The surface covered by this nanobody, on a DUF6455 domain-containing protein from Rhodobacterales, was mostly helical. It included an aromatic and aliphatic patch, several arginines, a short loop between helices and an exposed glutamate. All structures and effects on binding described here were computed, and none was measured in an experiment.

Target sequence: MDGSPDRLGDLSRHFWLARSVARVMGLNLSECIARGKLTEDQYARMITRCRAGGCAVMCEAWLATQTSRCDKAPSHCAIAEDLNRLAK

Starting nanobody, numbered sequentially rather than by an antibody scheme: EVQLVESGGGLVQPGGSLRLSCTASGMVSSSSIMGWYRQAPGNQRELAATIMPSGVAIYADSVKGRFTISRDKNTVYLQMNSLKPEDTAVYYCHLDLPLGPGDYVDYWGQGTQVTVSS

The two are predicted to dock like this:
């Protein structure tokens, strides 16, 4: 990713990271859209924010240690506020 | 159970166009998210484009402006214009089927080869 003019993290990596963190919190982002808790534009913006957050390695390490559902997003997560709102 | 049937791959020259299509059959929800991933030899599978139920799309930077994802109910299309040799890959249809809060299933097509050869 270094050397890219947009400086955003890889789309594939972050798309699945966001989805994985949500899953650990008991959330399905596509279900949140279906229920009206999350608009499609909000989802697209969340993914961009995740890509800009610079926390992918830490997020992957955090995911690797999770053995049970978490009630709150990890503090390093660039989309923690969004995920915590959806979990309420 | 959901099955994904892909079509539209092939061999084209640089600058050419292809249109991929994928139809999901079975228990498909209108709230599903669909997309196209691709995998070149020696690389990891990467997301090329994804489209949400009402049509909002997200594109990888490498395809933005050249590829257009679109959807008609349970059929997803990828219009690929201005193709480059680096677009050569197996393209996989993907469906994210939500089953309820925190519960969902990923479905993958068998893949269709796209080869862009100079």
């Amino acid at each position: 990713m270094d050397g890219s003019p947009d400086r955003l993290g890889d789309l594939s990596r972050h798309f699945w990271l966001a989805r994985s963190v949500a899953r650990v919190m008991g959330l399905n982002l596509s279900e949140c859209i279906a229920r009206g808790k999350l608009t499609e534009d909000q989802y697209a913006r969340m993914i961009t924010r995740c890509r800009a957050g610079g926390c992918a390695v830490m997020c992957e390490a955090w995911l690797a240690t999770q053995t049970s559902r978490c009630d709150k997003a990890p503090s390093h997560c660039a989309i923690a506020e969004d995920l915590n709102r959806l979990a309420k | 159970e959901v099955q994904l049937v892909e079509s539209g791959g092939g061999l084209v020259q640089p600058g050419g166009s292809l249109r991929l299509s994928c139809t999901a059959s079975g228990m498909v929800s209108s709230s599903s998210i669909m997309g196209w991933y691709r995998q070149a030899p020696g690389n990891q599978r990467e997301l090329a484009a994804t489209i949400m139920p009402s049509g909002v799309a997200i594109y990888a930077d490498s395809v933005k402006g050249r590829f257009t994802i679109s959807r008609d109910k349970n059929t997803v299309y990828l219009q690929m214009n201005s193709l480059k040799p680096e677009d050569t890959a197996v393209y996989y249809c993907h469906l994210d089927l939500p089953l309820g809060p925190g519960d969902y299933v990923d479905y993958w097509g068998q893949g269709t080869q796209v080869t862009v050869s100079s």

In the starting model, the binder's framework covered the hydrophobic patch, with Leu47 against target Leu11 and Phe15, and Tyr37 and Trp108 against target Trp16. CDR2 gathered around target Glu40. CDR3 followed the short loop and directed Asp96 and Asp106 at target Arg19. Each trial changed the baseline, meaning the best design up to that point.

Trial 1 made the swaps S31G/M52F/D106E. Binder Ser31 had rested on target Ala34, and Met52 on target Glu40 and Tyr43, while Asp106 had touched target Trp16 and paired with Arg19. Owing to these swaps, the complex was predicted to weaken. No reliable pose emerged, so the cause stayed open, although a rigid ring or a longer acid might have fitted poorly.

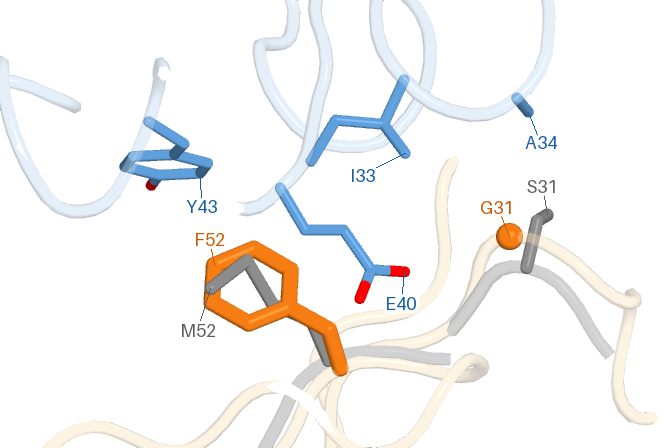
M52F and S31G near target Ile33, Ala34, Glu40 and Tyr43, with old side chains in gray, new ones in orange and target residues in blue. Here and below, any dashes link polar atoms that lie close in one sampled model; the text follows the consensus of the predictions, so the two can differ.

Trial 2, P53H/S54N/Y59V, stayed within CDR2. Binder Ser54 had hydrogen-bonded to target Glu40, which Pro53 only grazed, and Tyr59 had brushed target Leu11. Introduced into the binder, the swaps gave a predicted affinity that was severely compromised. The variant could not be placed with confidence. A change in loop shape was possible, but no single swap could be blamed.

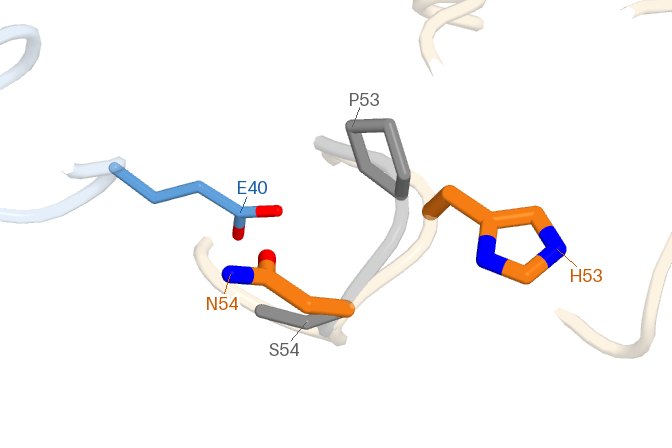
S54N and P53H beside target Glu40, with the variant laid onto the baseline's pose.

Trial 3 was S54R/D96F. Binder Ser54 had bonded to target Glu40, and Asp96 had formed a salt bridge with target Arg19 and a hydrogen bond with Ser30. The modelled interface after these swaps was plausibly far less stable, and its geometry was uncertain. Phenylalanine could replace neither of the aspartate's polar interactions, which may have outweighed any attraction between the new arginine and target Glu40.

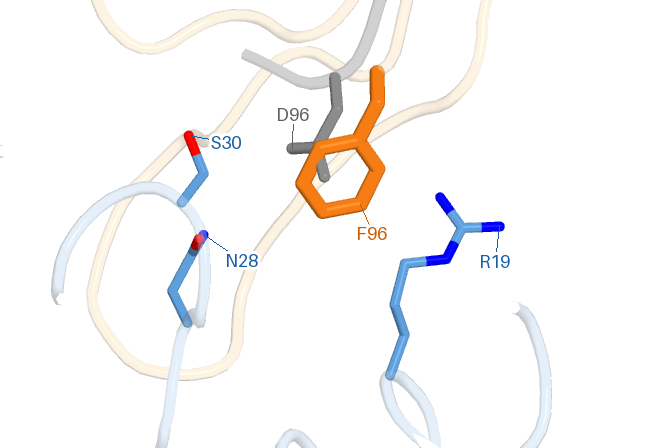
D96F near target Arg19, Asn28 and Ser30.

Trial 4, G55R/V56Y/D96Y, replaced the same aspartate along with binder Gly55, which had skimmed target Glu40, and Val56, which had leaned on it and made a backbone hydrogen bond. When introduced into this binder, the swaps greatly impaired predicted binding, leaving no dependable pose. As in trial 3, an aromatic ring had replaced a partner of target Arg19. That suggested the acid mattered, though neither trial isolated it.

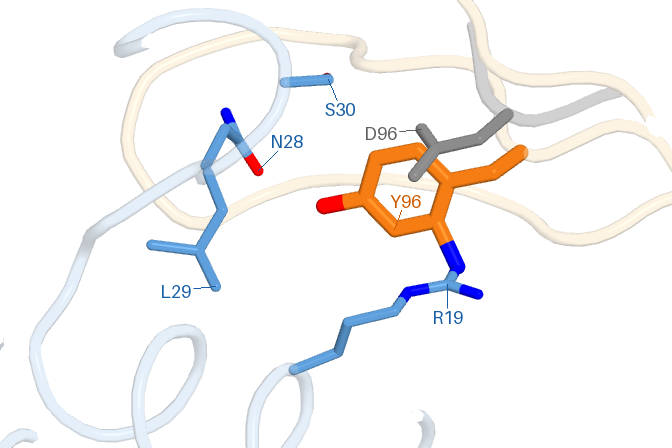
D96Y among target Arg19, Asn28, Leu29 and Ser30.

Trial 5 introduced I33H/G102Q. Binder Ile33 had lain against target Ser30, and Gly102 had bonded backbone to backbone with target Gly26. With these swaps, the modelled complex stayed about as stable as before, and the baseline was retained. His33 still met target Ser30, and Gln102 bonded to the backbone of target Gly26. Elsewhere, new contacts with target Leu27 and Asn28 may have offset packing lost at target Ala34 and Trp16.

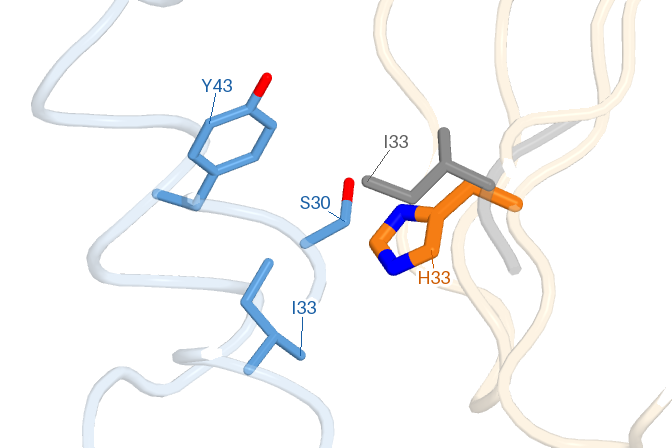
Binder swap I33H facing target Ser30, Ile33 and Tyr43.

Trial 6, S54D/V56L, changed binder Ser54 and Val56, both hydrogen-bonded to target Glu40. Introduced into the binder, the pair gave a computed affinity that was badly compromised. No trustworthy pose was available to explain this. Repulsion between the new aspartate and target Glu40 was a reasonable guess, and the larger leucine might also have crowded the site.

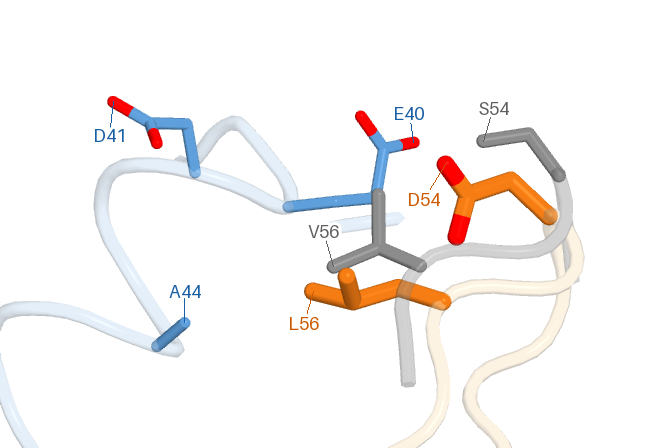
V56L and S54D near target Glu40, Asp41 and Ala44.

Trial 7 combined M52T/S54Y/G102T. Binder Met52 had covered target Glu40 and Tyr43, Ser54 had bonded to that glutamate, and Gly102 to target Gly26. The predicted interface afterward was plausibly much less stable, and the binder's placement was unresolved. Shortening the methionine may have removed useful packing, although the bulky tyrosine or the loss of a flexible glycine could equally have contributed.

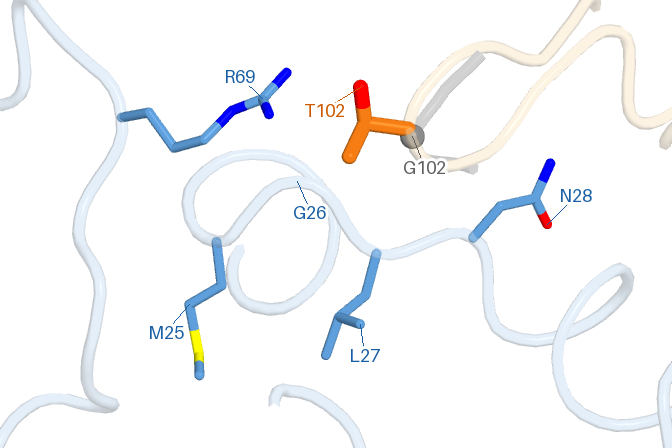
G102T near target Met25, Gly26, Leu27, Asn28 and Arg69, with the variant laid onto the baseline's pose.

Trial 8 was P53H/I58F. Binder Pro53 had made only glancing contact with target Glu40, whereas Ile58 had sat against target Leu11 and Ala44. When introduced into this binder, the swaps impaired predicted binding. The new contacts could not be read reliably. Phenylalanine may have been the wrong shape for that hydrophobic site, but P53H, also present in trial 2, remained a suspect.

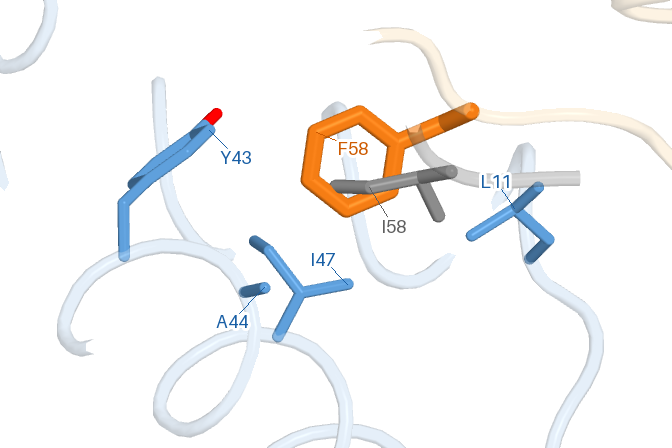
I58F beside target Leu11, Tyr43, Ala44 and Ile47.

Trial 9, G100K/Y104W, altered CDR3. Binder Gly100 had scarcely reached target Asn28 and Glu31, while Tyr104 had lain across target Arg19, Arg23 and Asn28. Following these swaps, the complex was predicted to hold much as before, and neither was kept. Lys100 only brushed target Glu31. Trp104 left target Arg19 but retained the other contacts, and binder Ile33 gained target Tyr43, suggesting a roughly even trade.

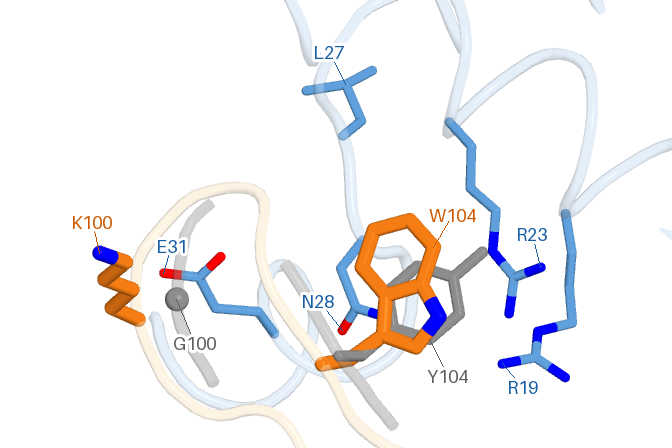
Y104W and G100K with target Arg19, Arg23, Leu27, Asn28 and Glu31.

Trial 10, P53G/P98N, replaced binder Pro53, at the fringe of target Glu40, and Pro98, which had pressed on target Ser30 and Glu31. Introduced into the binder, the swaps gave an expected affinity that was essentially conserved, so the starting design remained the baseline. Gly53 made a backbone hydrogen bond to target Glu40, and Asn98 added bonds to target Asn28 and Glu31. However, binder Asp96 and Gly102 lost their bonds to target Ser30 and Gly26, respectively, perhaps cancelling the gains.

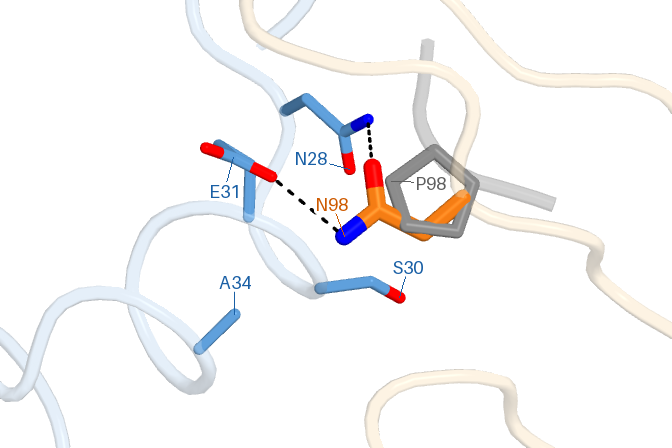
P98N near target Asn28, Ser30, Glu31 and Ala34.

Trial 11 was S31G/P98A. Binder Ser31 had contacted target Ala34, and Pro98 had contacted target Ser30 and Glu31. The modelled interface after these swaps was plausibly more stable, and the variant became the baseline. Both smaller residues touched less: Gly31 grazed the surface, and Ala98 kept only target Ser30. Binder Tyr104, however, gained hydrogen bonds to the backbone of target Leu27 and Leu29. One or both swaps may have let CDR3 settle more favorably.

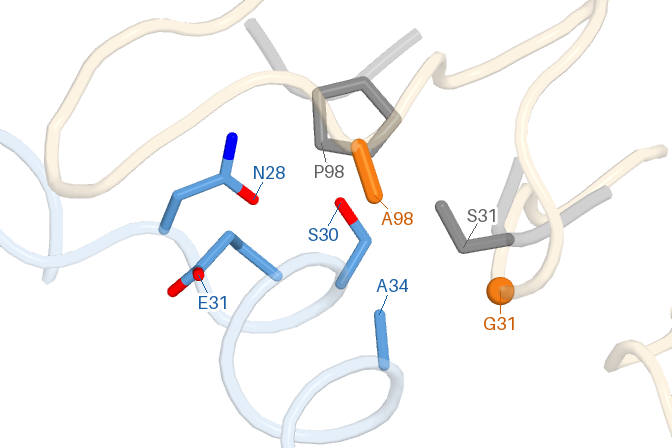
P98A and S31G opposite target Asn28, Ser30, Glu31 and Ala34.

Trial 12 added I33L/S54G to this baseline, in which binder Ile33 met target Ser30 and Ser54 bonded to target Glu40. When introduced into this binder, the swaps had little effect on predicted binding and were not carried forward. Leu33 extended its packing to target Phe15 and Tyr43. The serine's side-chain bond disappeared, but binder Gly54 and Gly55 both made backbone bonds to target Glu40, so the hydroxyl seemed replaceable in this setting.

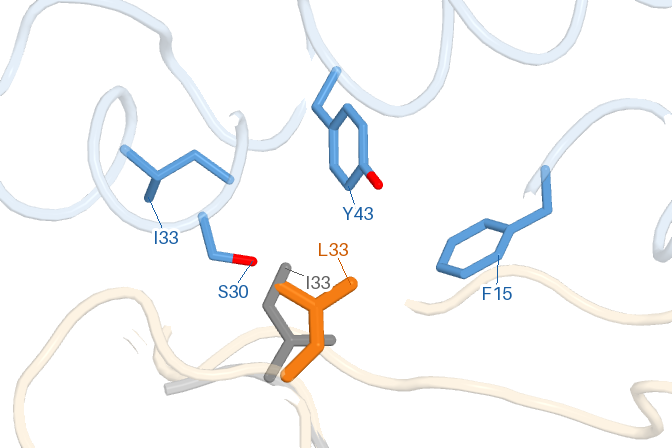
Binder swap I33L with target Phe15, Ser30, Ile33 and Tyr43.

Trial 13 made V56T/I58L. Binder Val56 had engaged target Glu40 through packing and a backbone bond, and Ile58 had touched target Leu11 and Ala44. Owing to these swaps, the complex was predicted to strengthen, and both entered the baseline. The old contacts survived, while Thr56 added a hydrogen bond to target Glu40 and Leu58 reached target Ile47. Threonine offered a hydroxyl within valine's branched shape, and leucine rearranged the same hydrophobic bulk. Either could have supplied the gain.

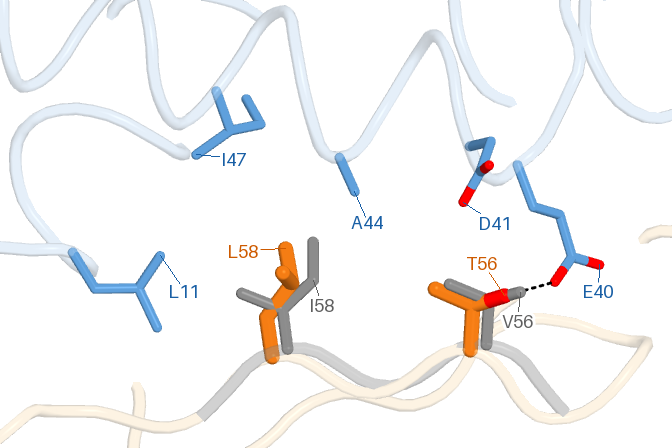
I58L and V56T with target Leu11, Glu40, Asp41, Ala44 and Ile47.

Trial 14 was L58F/G102P. Binder Leu58 had nestled against target Leu11, Ala44 and Ile47, and Gly102 by now only skimmed target Asn28. Introduced into the binder, the swaps gave a predicted affinity that was sharply reduced, and they were dropped. Phe58 lost target Ile47, and binder Thr56 lost its packing and backbone bond with target Glu40, despite new contacts elsewhere with target Phe15 and Trp16. The ring may have displaced CDR2, consistent with trial 8, although proline could also have strained CDR3.

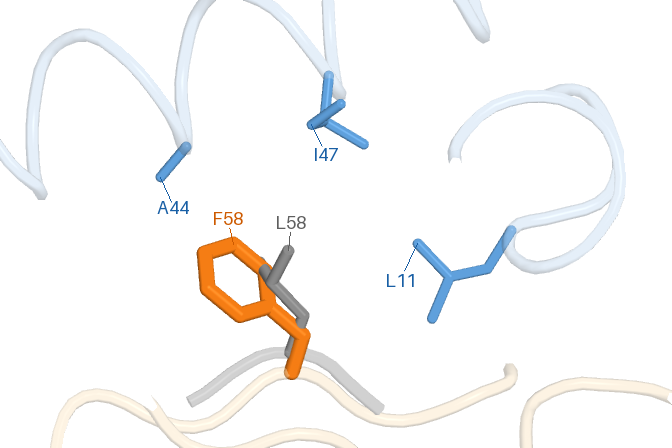
L58F beside target Leu11, Ala44 and Ile47.

Trial 15 combined S54K/G100R/D103N. Binder Ser54 had bonded to target Glu40, Gly100 had lacked a steady partner, and Asp103 had formed a salt bridge with target Arg23. The computed interface after these swaps was plausibly more stable, and all three joined the baseline. Lys54 kept the backbone bond and lay against target Glu40, though without a salt bridge. Arg100 and Asn103 each made a backbone hydrogen bond with target Asn28. Those bonds, with added packing at target Phe15 and Glu31, may have outweighed the lost pairing with Arg23.

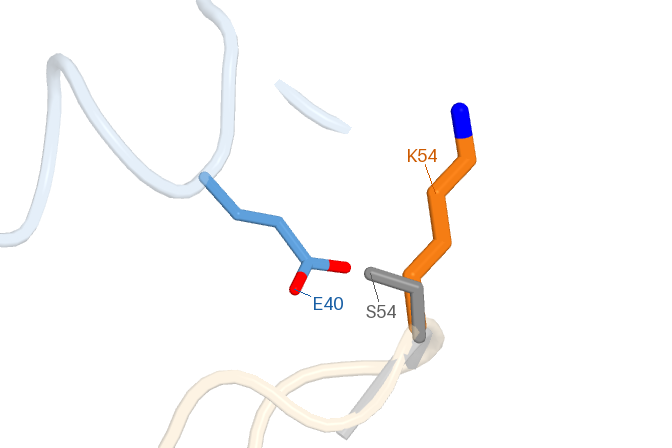
S54K beside target Glu40.

Trial 16 was V105T/D106E. Binder Val105 had made no lasting target contact, and Asp106 had paired with target Arg19. When introduced into this binder, the swaps impaired predicted binding, so the baseline stood. Glu106 kept the salt bridge and Thr105 remained unengaged, but binder Tyr37 lost its hold on target Trp16, and Tyr104 its bond to target Leu29. Accommodating the longer acid may have shifted these neighbors, a reading compatible with trial 1, though D106E was never tried alone.

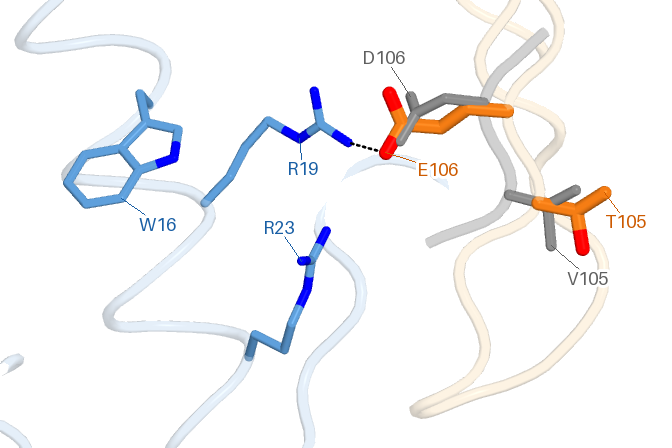
D106E and V105T near target Trp16, Arg19 and Arg23.

The best design was the product of trial 15, carrying S31G/S54K/V56T/I58L/P98A/G100R/D103N. It was predicted to bind far better than the start, and its interface was modelled with confidence.

Final sequence: EVQLVESGGGLVQPGGSLRLSCTASGMVSSGSIMGWYRQAPGNQRELAATIMPKGTALYADSVKGRFTISRDKNTVYLQMNSLKPEDTAVYYCHLDLALRPGNYVDYWGQGTQVTVSS

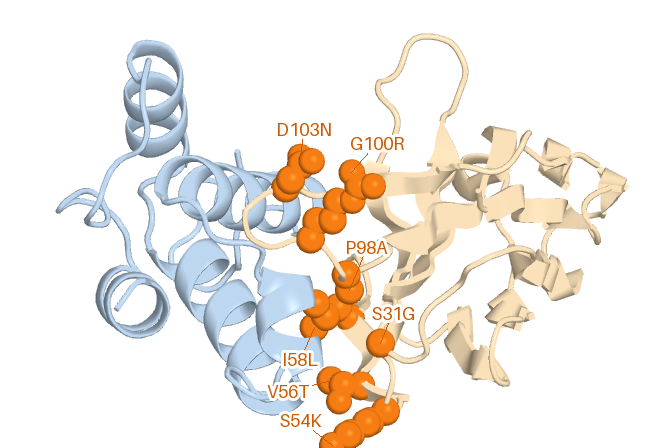
The final complex, with the target in pale blue, the binder in pale orange and side chains that differ from the start as orange spheres.

On the hydrophobic patch, the predictions favored leucine at binder position 58, which ended up against target Leu11, Phe15, Ala44 and Ile47. Framework Leu47 and Tyr37 also covered the patch, but were never varied. Around target Glu40, the favored binder kept Met52 for packing, placed a small hydrogen-bond donor, threonine, at 56, and preserved the CDR2 backbone bonds. Serine, glycine and lysine were all compatible with position 54.

In CDR3, the predictions favored short acids at 96 and 106 facing target Arg19, an aromatic residue at 104, alanine at 98 together with glycine at CDR1 position 31, and backbone hydrogen bonds to target Asn28. They argued against binders with aromatics at 58 or 96, glutamate at 106 or histidine at 53 and, more tentatively, aspartate at 54 or proline at 102. Because every trial combined swaps, each of these preferences remained an inference.